Researcher: What is the target, and where does the binder sit on it?

Modeller: It is a Fido domain-containing protein from the Microgenomates group. The site is mostly helical, with methionine, isoleucine and phenylalanine side chains alongside charged ones.

Researcher: The target sequence is: MNDIQFLSIEEVVIIHEKMIAIGGGASDILNIDLLHASVERPRAMFGGTYVYISIFDMAAALIQSLVKNHPFLDGNKRTAFFSGMRFLEINGHQLSANREEIVTFIVSIDQDNLSIEKISQWLSQRAHKQA

The starting design, a 94-residue minibinder, is: MSMREKIIEFKKEFKKAFLGKFSGEDSSEEEVEWAEDVFAAFSESLAEFLEKAEEEGLDDEELLEAFRDFLFDFAARNGTAVLEAMADAAPILQ

How do they meet?

Modeller: All structures and outcomes here are computed rather than measured, with designs ranked by their predicted interfaces. Binder helices 3 and 4 cover the target's Met19, Ile22 and Phe82, and form salt bridges with its Lys18, Arg78 and Arg99. Each trial modifies the running best, initially this design.

Researcher: The first trial makes Asp69→Ala and Phe72→Tyr in binder helix 3. What happens?

Modeller: The design ranks lower. Ala69 still touches target Arg99 but cannot form the aspartate's salt bridges to Arg78 and Arg99. Tyr72 keeps the old ring's contacts and adds hydrogen bonds to target Arg78 and the backbone of Met19 and Gly23. These may not repay the lost charge pairing, though neither replacement is isolated.

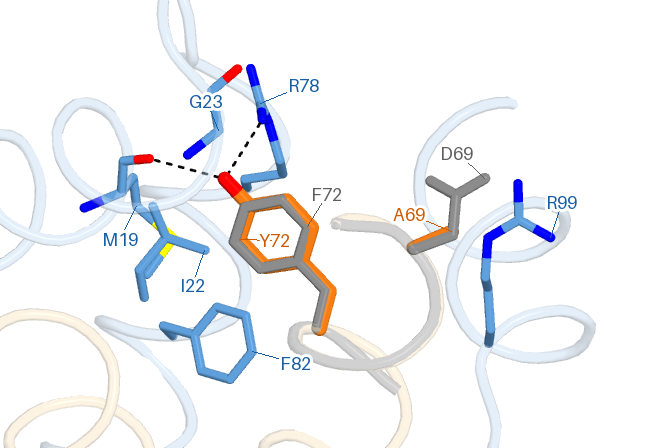
Phe72→Tyr and Asp69→Ala near target Met19, Arg78 and Arg99, with old side chains gray, new ones orange and target residues blue. Here and below, any dashes link polar atoms that lie close in one sampled model; only those that persist from model to model count as bonds in the text.

Researcher: What about Ala76→Leu, further along that helix?

Modeller: It ranks far lower. Leucine reaches target Phe81, Phe82 and Ile102, but the backbone hydrogen bond to target Ala97 disappears, as does the bond from binder Arg77 to target Ser96. The larger side chain probably keeps the helix from settling close.

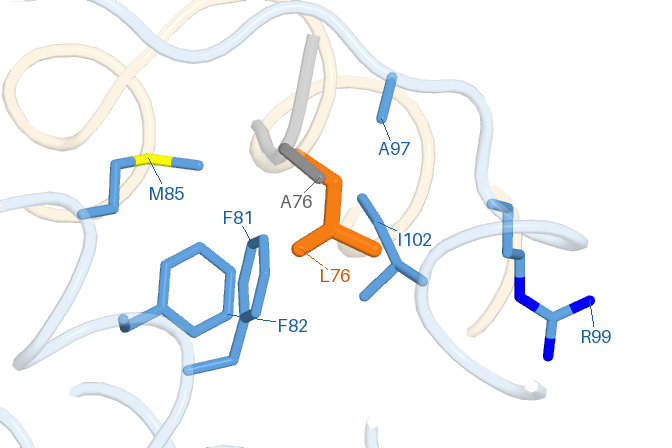
Ala76→Leu with target Phe81, Phe82, Ala97 and Ile102.

Researcher: And Phe72→Leu with Met86→Phe, in helices 3 and 4?

Modeller: This pair ranks higher and becomes the running best. Leu72 retains contact with target Met19, Ile22, Gly23 and Arg78 and adds Phe82, while Phe86 lies against target Ile22 as methionine did. Binder Ala76 gains target Phe81, although Asp69 loses its bridge to target Arg99. A better nonpolar fit is plausible, from either replacement or both.

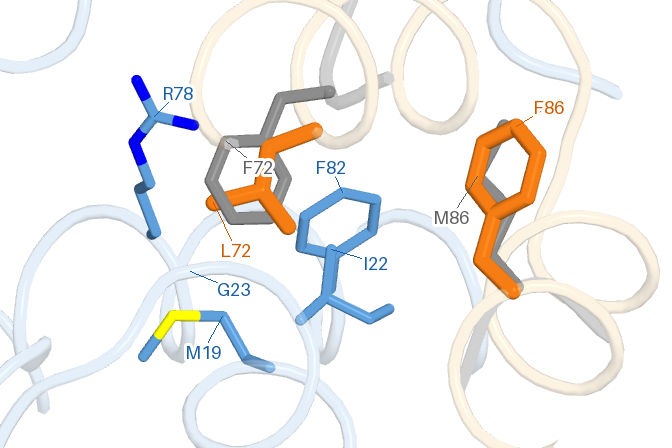
Phe72→Leu and Met86→Phe beside target Met19, Ile22 and Phe82.

Researcher: How do Lys52→Glu in helix 2 and Glu84→Ser in helix 4 fare?

Modeller: Together they are predicted to be helpful, and both are carried forward. Position 52 has no stable contact with the target before or after. Ser84 stays against target Lys18, exchanging a salt bridge for a hydrogen bond. Those contacts do not readily explain the gain.

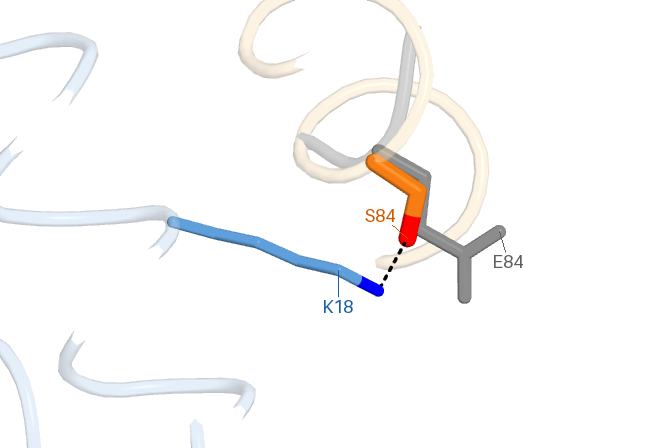
Glu84→Ser next to target Lys18.

Researcher: What comes of Leu71→Lys with Ala76→Tyr, both in helix 3?

Modeller: The result ranks lower. Lys71 trades leucine's nonpolar contact with target Ile22 for a hydrogen bond to its backbone, while binder Arg68 loses its own bond there. Tyr76 extends beyond target Phe81 and Phe82 to Arg99 and Ile102. Poorer coverage of Ile22 or crowding by the tyrosine could be responsible.

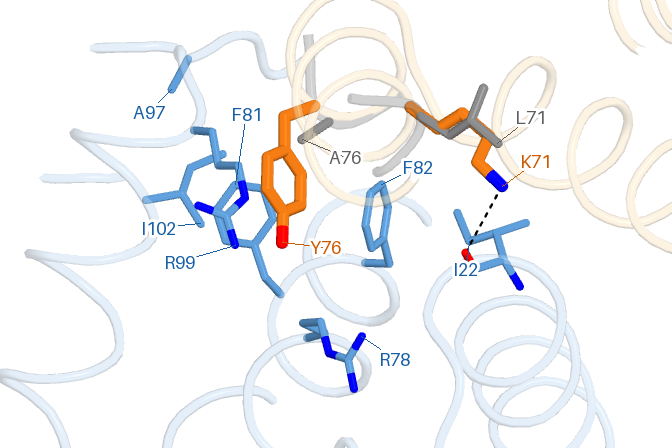
Ala76→Tyr and Leu71→Lys among target Ile22, Phe81, Phe82 and Ile102.

Researcher: Suppose the only replacement is Ala87→Gly, in helix 4.

Modeller: That is predicted to be harmful. Alanine's methyl group rests on target Lys18 and Ile22, whereas glycine only grazes them. Lys18 also leaves binder Ser84 and pairs with binder Asp88. The methyl probably fills a small space, and glycine may also loosen the helix.

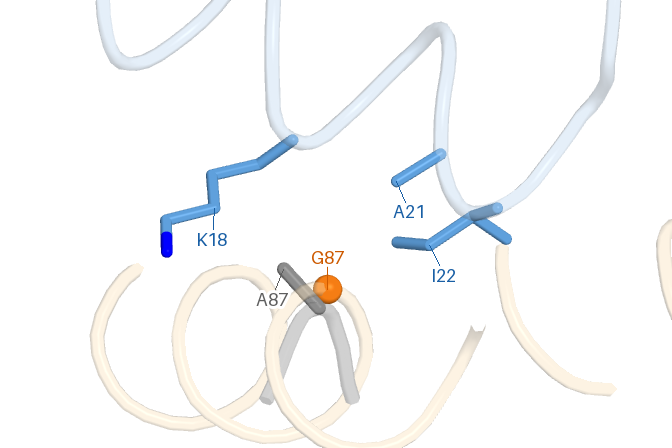
Ala87→Gly opposite target Lys18, Ala21 and Ile22.

Researcher: What do Asp69→Glu and Ala75→Gly do in helix 3?

Modeller: They put the design far lower in the ranking. Glu69 keeps the negative charge but loses the salt bridge to target Arg78, and hardly reaches Arg99. Gly75 gives up alanine's contact with target Phe82 and merely brushes Met85. Either loss could matter, and conserving a charge evidently need not conserve its pairing.

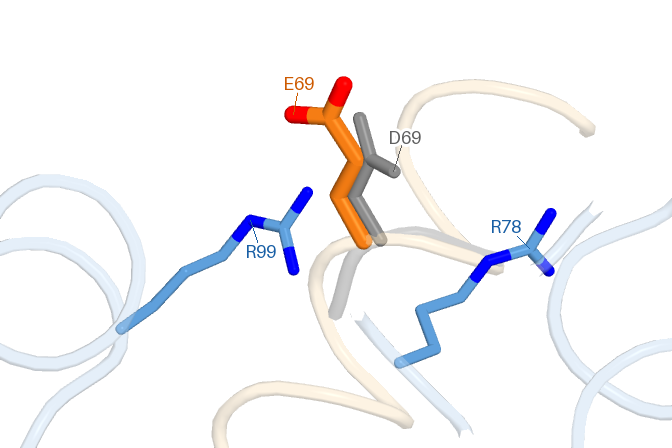
Asp69→Glu with target Arg78 and Arg99.

Researcher: How about Leu72→Phe together with Ala89→Pro?

Modeller: This combination ranks far lower. Phe72 covers much the same patch as leucine, and Pro89 touches target Ile22 where alanine had no lasting contact. However, binder Ala87 loses Ile22, and Asp73 loses its bridge to target Arg99. Proline lacks a backbone hydrogen bond donor and may distort helix 4, but the restored phenylalanine could contribute too.

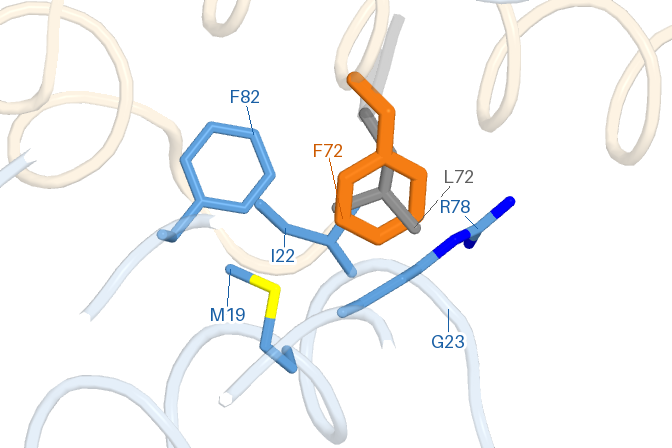
Leu72→Phe amid target Met19, Ile22, Gly23, Arg78 and Phe82.

Researcher: And Arg77→Gln alone, near the end of helix 3?

Modeller: It ranks higher, giving a new running best. Arginine only skimmed target Ala97, while glutamine settles against Asn98 and Arg99. A shorter, neutral side chain presumably sits more comfortably beside that positively charged target arginine.

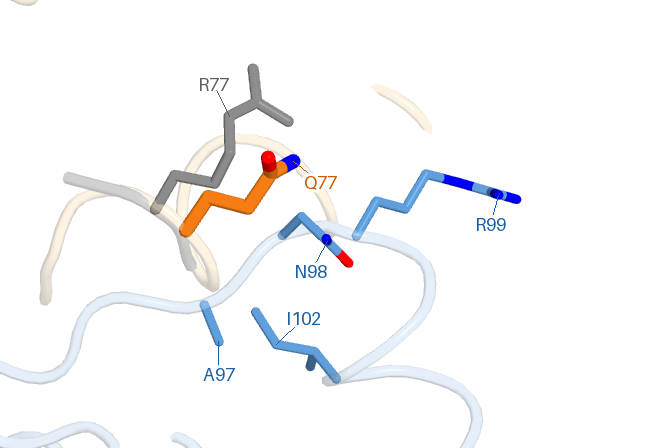
Arg77→Gln near target Ala97, Asn98 and Arg99.

Researcher: What follows from Ala75→Glu with Ser84→Gly?

Modeller: The pair is predicted to be very harmful. Previously Ala75 touched target Phe82 and Ser84 hydrogen-bonded to target Lys18. The variant cannot be placed reliably, so its contacts are unknown. A charge against a nonpolar ring and a glycine within a helix are both plausible liabilities.

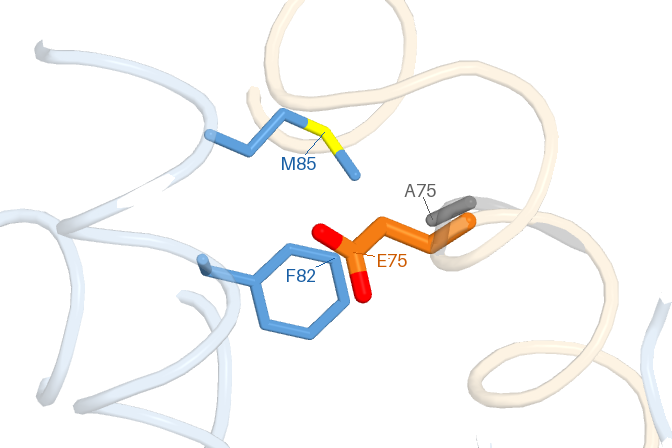
Ala75→Glu, laid onto the earlier design's pose, with target Phe82 and Met85.

Researcher: What if helix 3 takes Leu71→Ile and Leu72→Ile?

Modeller: That is predicted to be harmless, ranking about level, so the running best stays. Ile71 still meets target Ile22. Ile72 keeps target Ile22, Gly23 and Arg78 but loses Met19 and Phe82. Gains elsewhere, including a hydrogen bond from binder Gln77 to the backbone of target Arg99, may offset the losses.

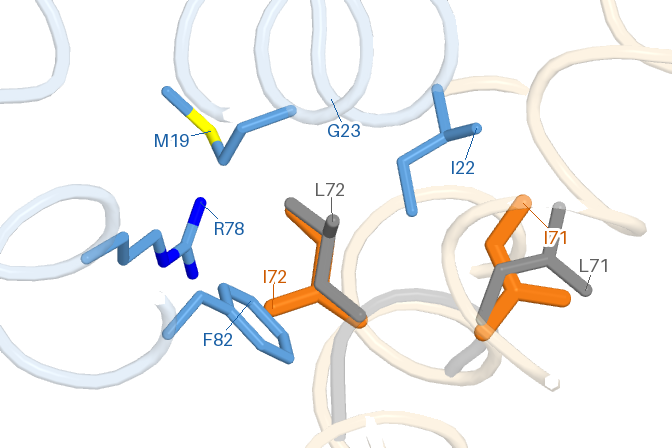
Leu72→Ile and Leu71→Ile beside target Met19, Ile22, Arg78 and Phe82.

Researcher: Where does Arg68→Ser with Ala75→Ile, in the same helix, land?

Modeller: Far lower. Arg68 lay along target Ile22 and Gly23 and hydrogen-bonded to the backbone of Ala21 and Ile22; serine keeps only the bond to Ile22. Ile75 touches target Phe82 as alanine did, but binder Leu72 loses target Met19 and Gly23. Both shorter reach at 68 and added bulk at 75 are suspects.

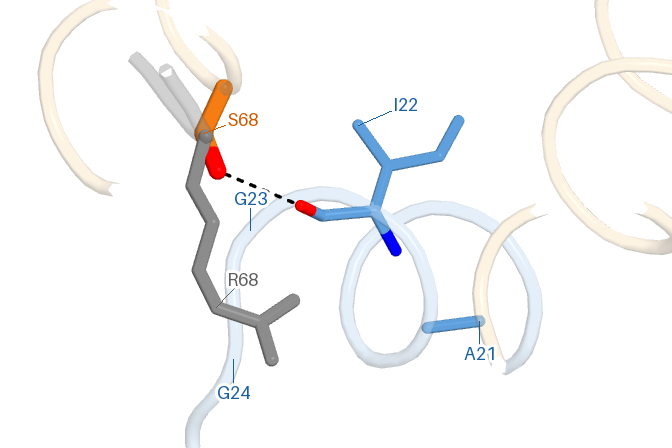
Arg68→Ser alongside target Ala21, Ile22, Gly23 and Gly24.

Researcher: And Ala75→Leu by itself?

Modeller: It also ranks far lower. Leucine keeps target Phe82 and adds Met19, yet binder Leu72 again loses Met19 and Gly23, and Arg68 loses its bond to target Ala21. With this replacement isolated, the likely reading is that bulk at 75 displaces neighbours that already fit.

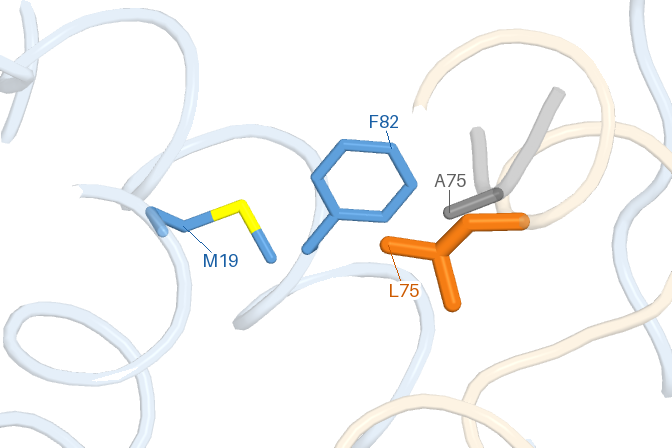
Ala75→Leu with target Met19 and Phe82.

Researcher: What is the outcome of Ala76→Phe and Asn78→His, toward the end of helix 3?

Modeller: They are predicted to be harmful together. Phe76 adds target Arg78 to alanine's contacts with Phe81, Phe82 and Ile102, while binder Asp73 loses its salt bridge to that arginine. Binder position 78 scarcely meets target Gln94 either way. The new ring may disturb the charge pair, consistent with limited room at 76.

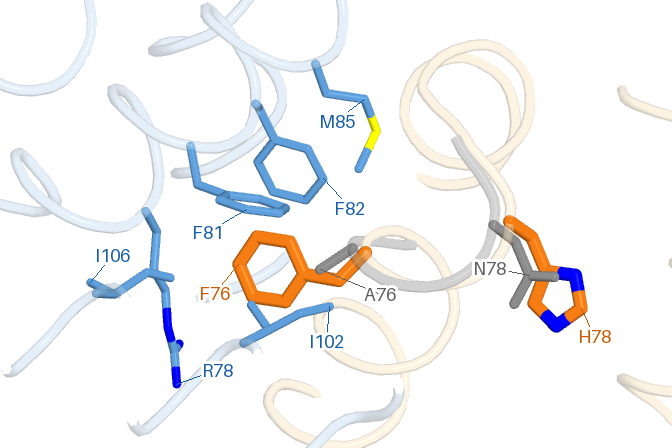
Ala76→Phe and Asn78→His with target Arg78, Phe81, Phe82 and Ile102.

Researcher: How does Gln77→Asn fare with Gly79→Lys, in the loop between helices 3 and 4?

Modeller: The design ranks far lower. Asn77 hydrogen-bonds to the backbone of target Ala97 instead of resting against Asn98 and Arg99. Lys79, like glycine, makes only glancing contacts, and binder Ala76 loses target Phe81. Asparagine may be too short, or the turn may need glycine's flexibility.

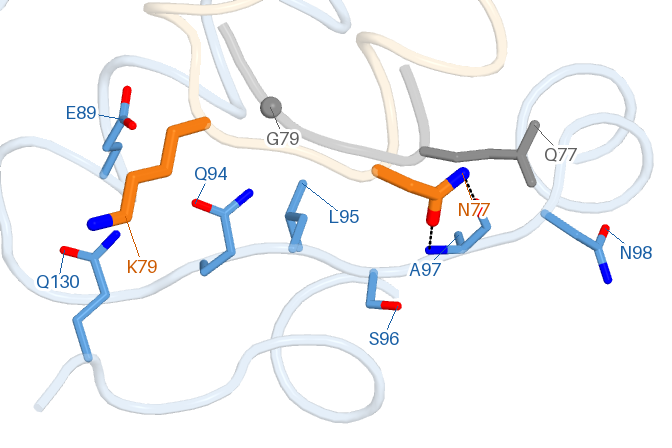
Gln77→Asn and Gly79→Lys near target Glu89, Gln94, Ala97 and Asn98.

Researcher: What about Arg68→Tyr with Ser84→Ile?

Modeller: That ranks lower. Tyr68 still lies against target Ile22 and Gly23, and Ile84 against target Lys18, but the hydrogen bonds from both positions are gone. Binder Asp88 gains a bridge to Lys18. Surface contact may be a poor substitute for those bonds, though the two effects cannot be separated.

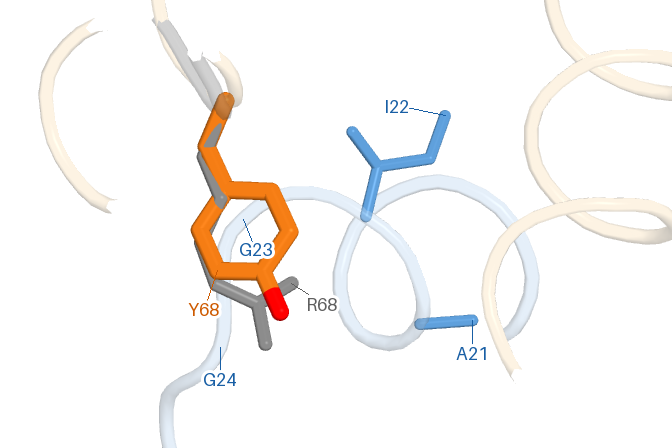
Arg68→Tyr beside target Ala21, Ile22 and Gly23.

Researcher: And Ala87→Ile in helix 4?

Modeller: It is predicted to be very harmful. Isoleucine meets the same target residues, Lys18 and Ile22, but binder Ser84 loses its packing against Lys18, Ala90 loses target Ala21, and Ala76 loses target Ile102. Since glycine also ranks lower here, the space seems sized for a methyl group.

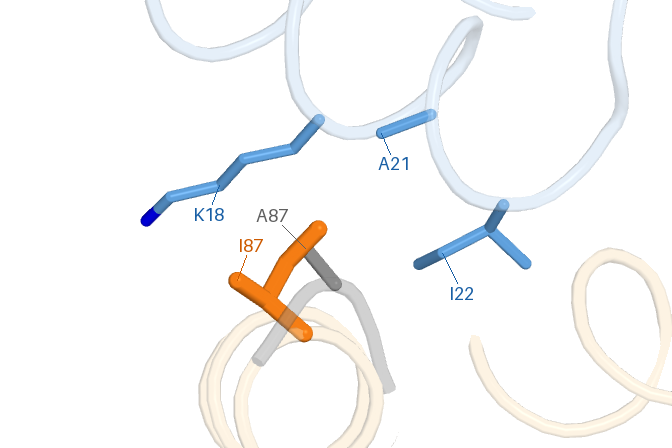
Ala87→Ile facing target Lys18, Ala21 and Ile22.

Researcher: Which design is best overall?

Modeller: The one carrying Lys52→Glu, Phe72→Leu, Arg77→Gln, Glu84→Ser and Met86→Phe. It ranks far higher than the start, and its interface is predicted with confidence.

Its sequence is: MSMREKIIEFKKEFKKAFLGKFSGEDSSEEEVEWAEDVFAAFSESLAEFLEEAEEEGLDDEELLEAFRDFLLDFAAQNGTAVLSAFADAAPILQ

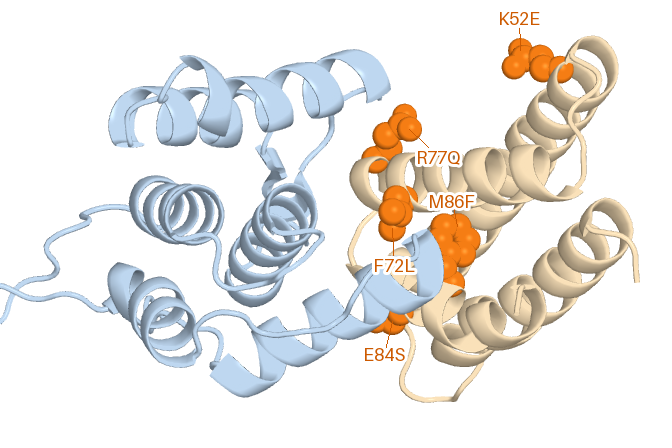
The whole final complex, with the target pale blue, the binder pale orange and side chains that differ from the start as orange spheres.

Researcher: So what does this target want from a binder?

Modeller: The predictions favor two helices lying close over the target's Met19, Ile22, Phe81 and Phe82. Binder Leu71, Leu72, Leu83 and Phe86 supply the nonpolar cover, with isoleucines tolerated at 71 and 72. Alanine is favored at 75, 76 and 87, where single replacements with larger side chains all rank far lower.

Around that core, they favor polar partners: binder Arg68 bonding to the backbone of target Ala21 and Ile22, Asp73 pairing with target Arg78 and Arg99, Gln77 against target Asn98 and Arg99, and Ser84 bonding to target Lys18. Binder Thr80 also bonds to target Glu89. Of these, only Gln77 is supported by an isolated replacement, and Asp73 and Thr80 are never varied.

The clearest things to avoid are bulk at the three alanines and glycine at 87. Paired trials also caution against glycine or charge at 75, proline in helix 4 and lysine at 79. On this surface, a side chain that reaches more target residues often appears to cost its neighbours their fit.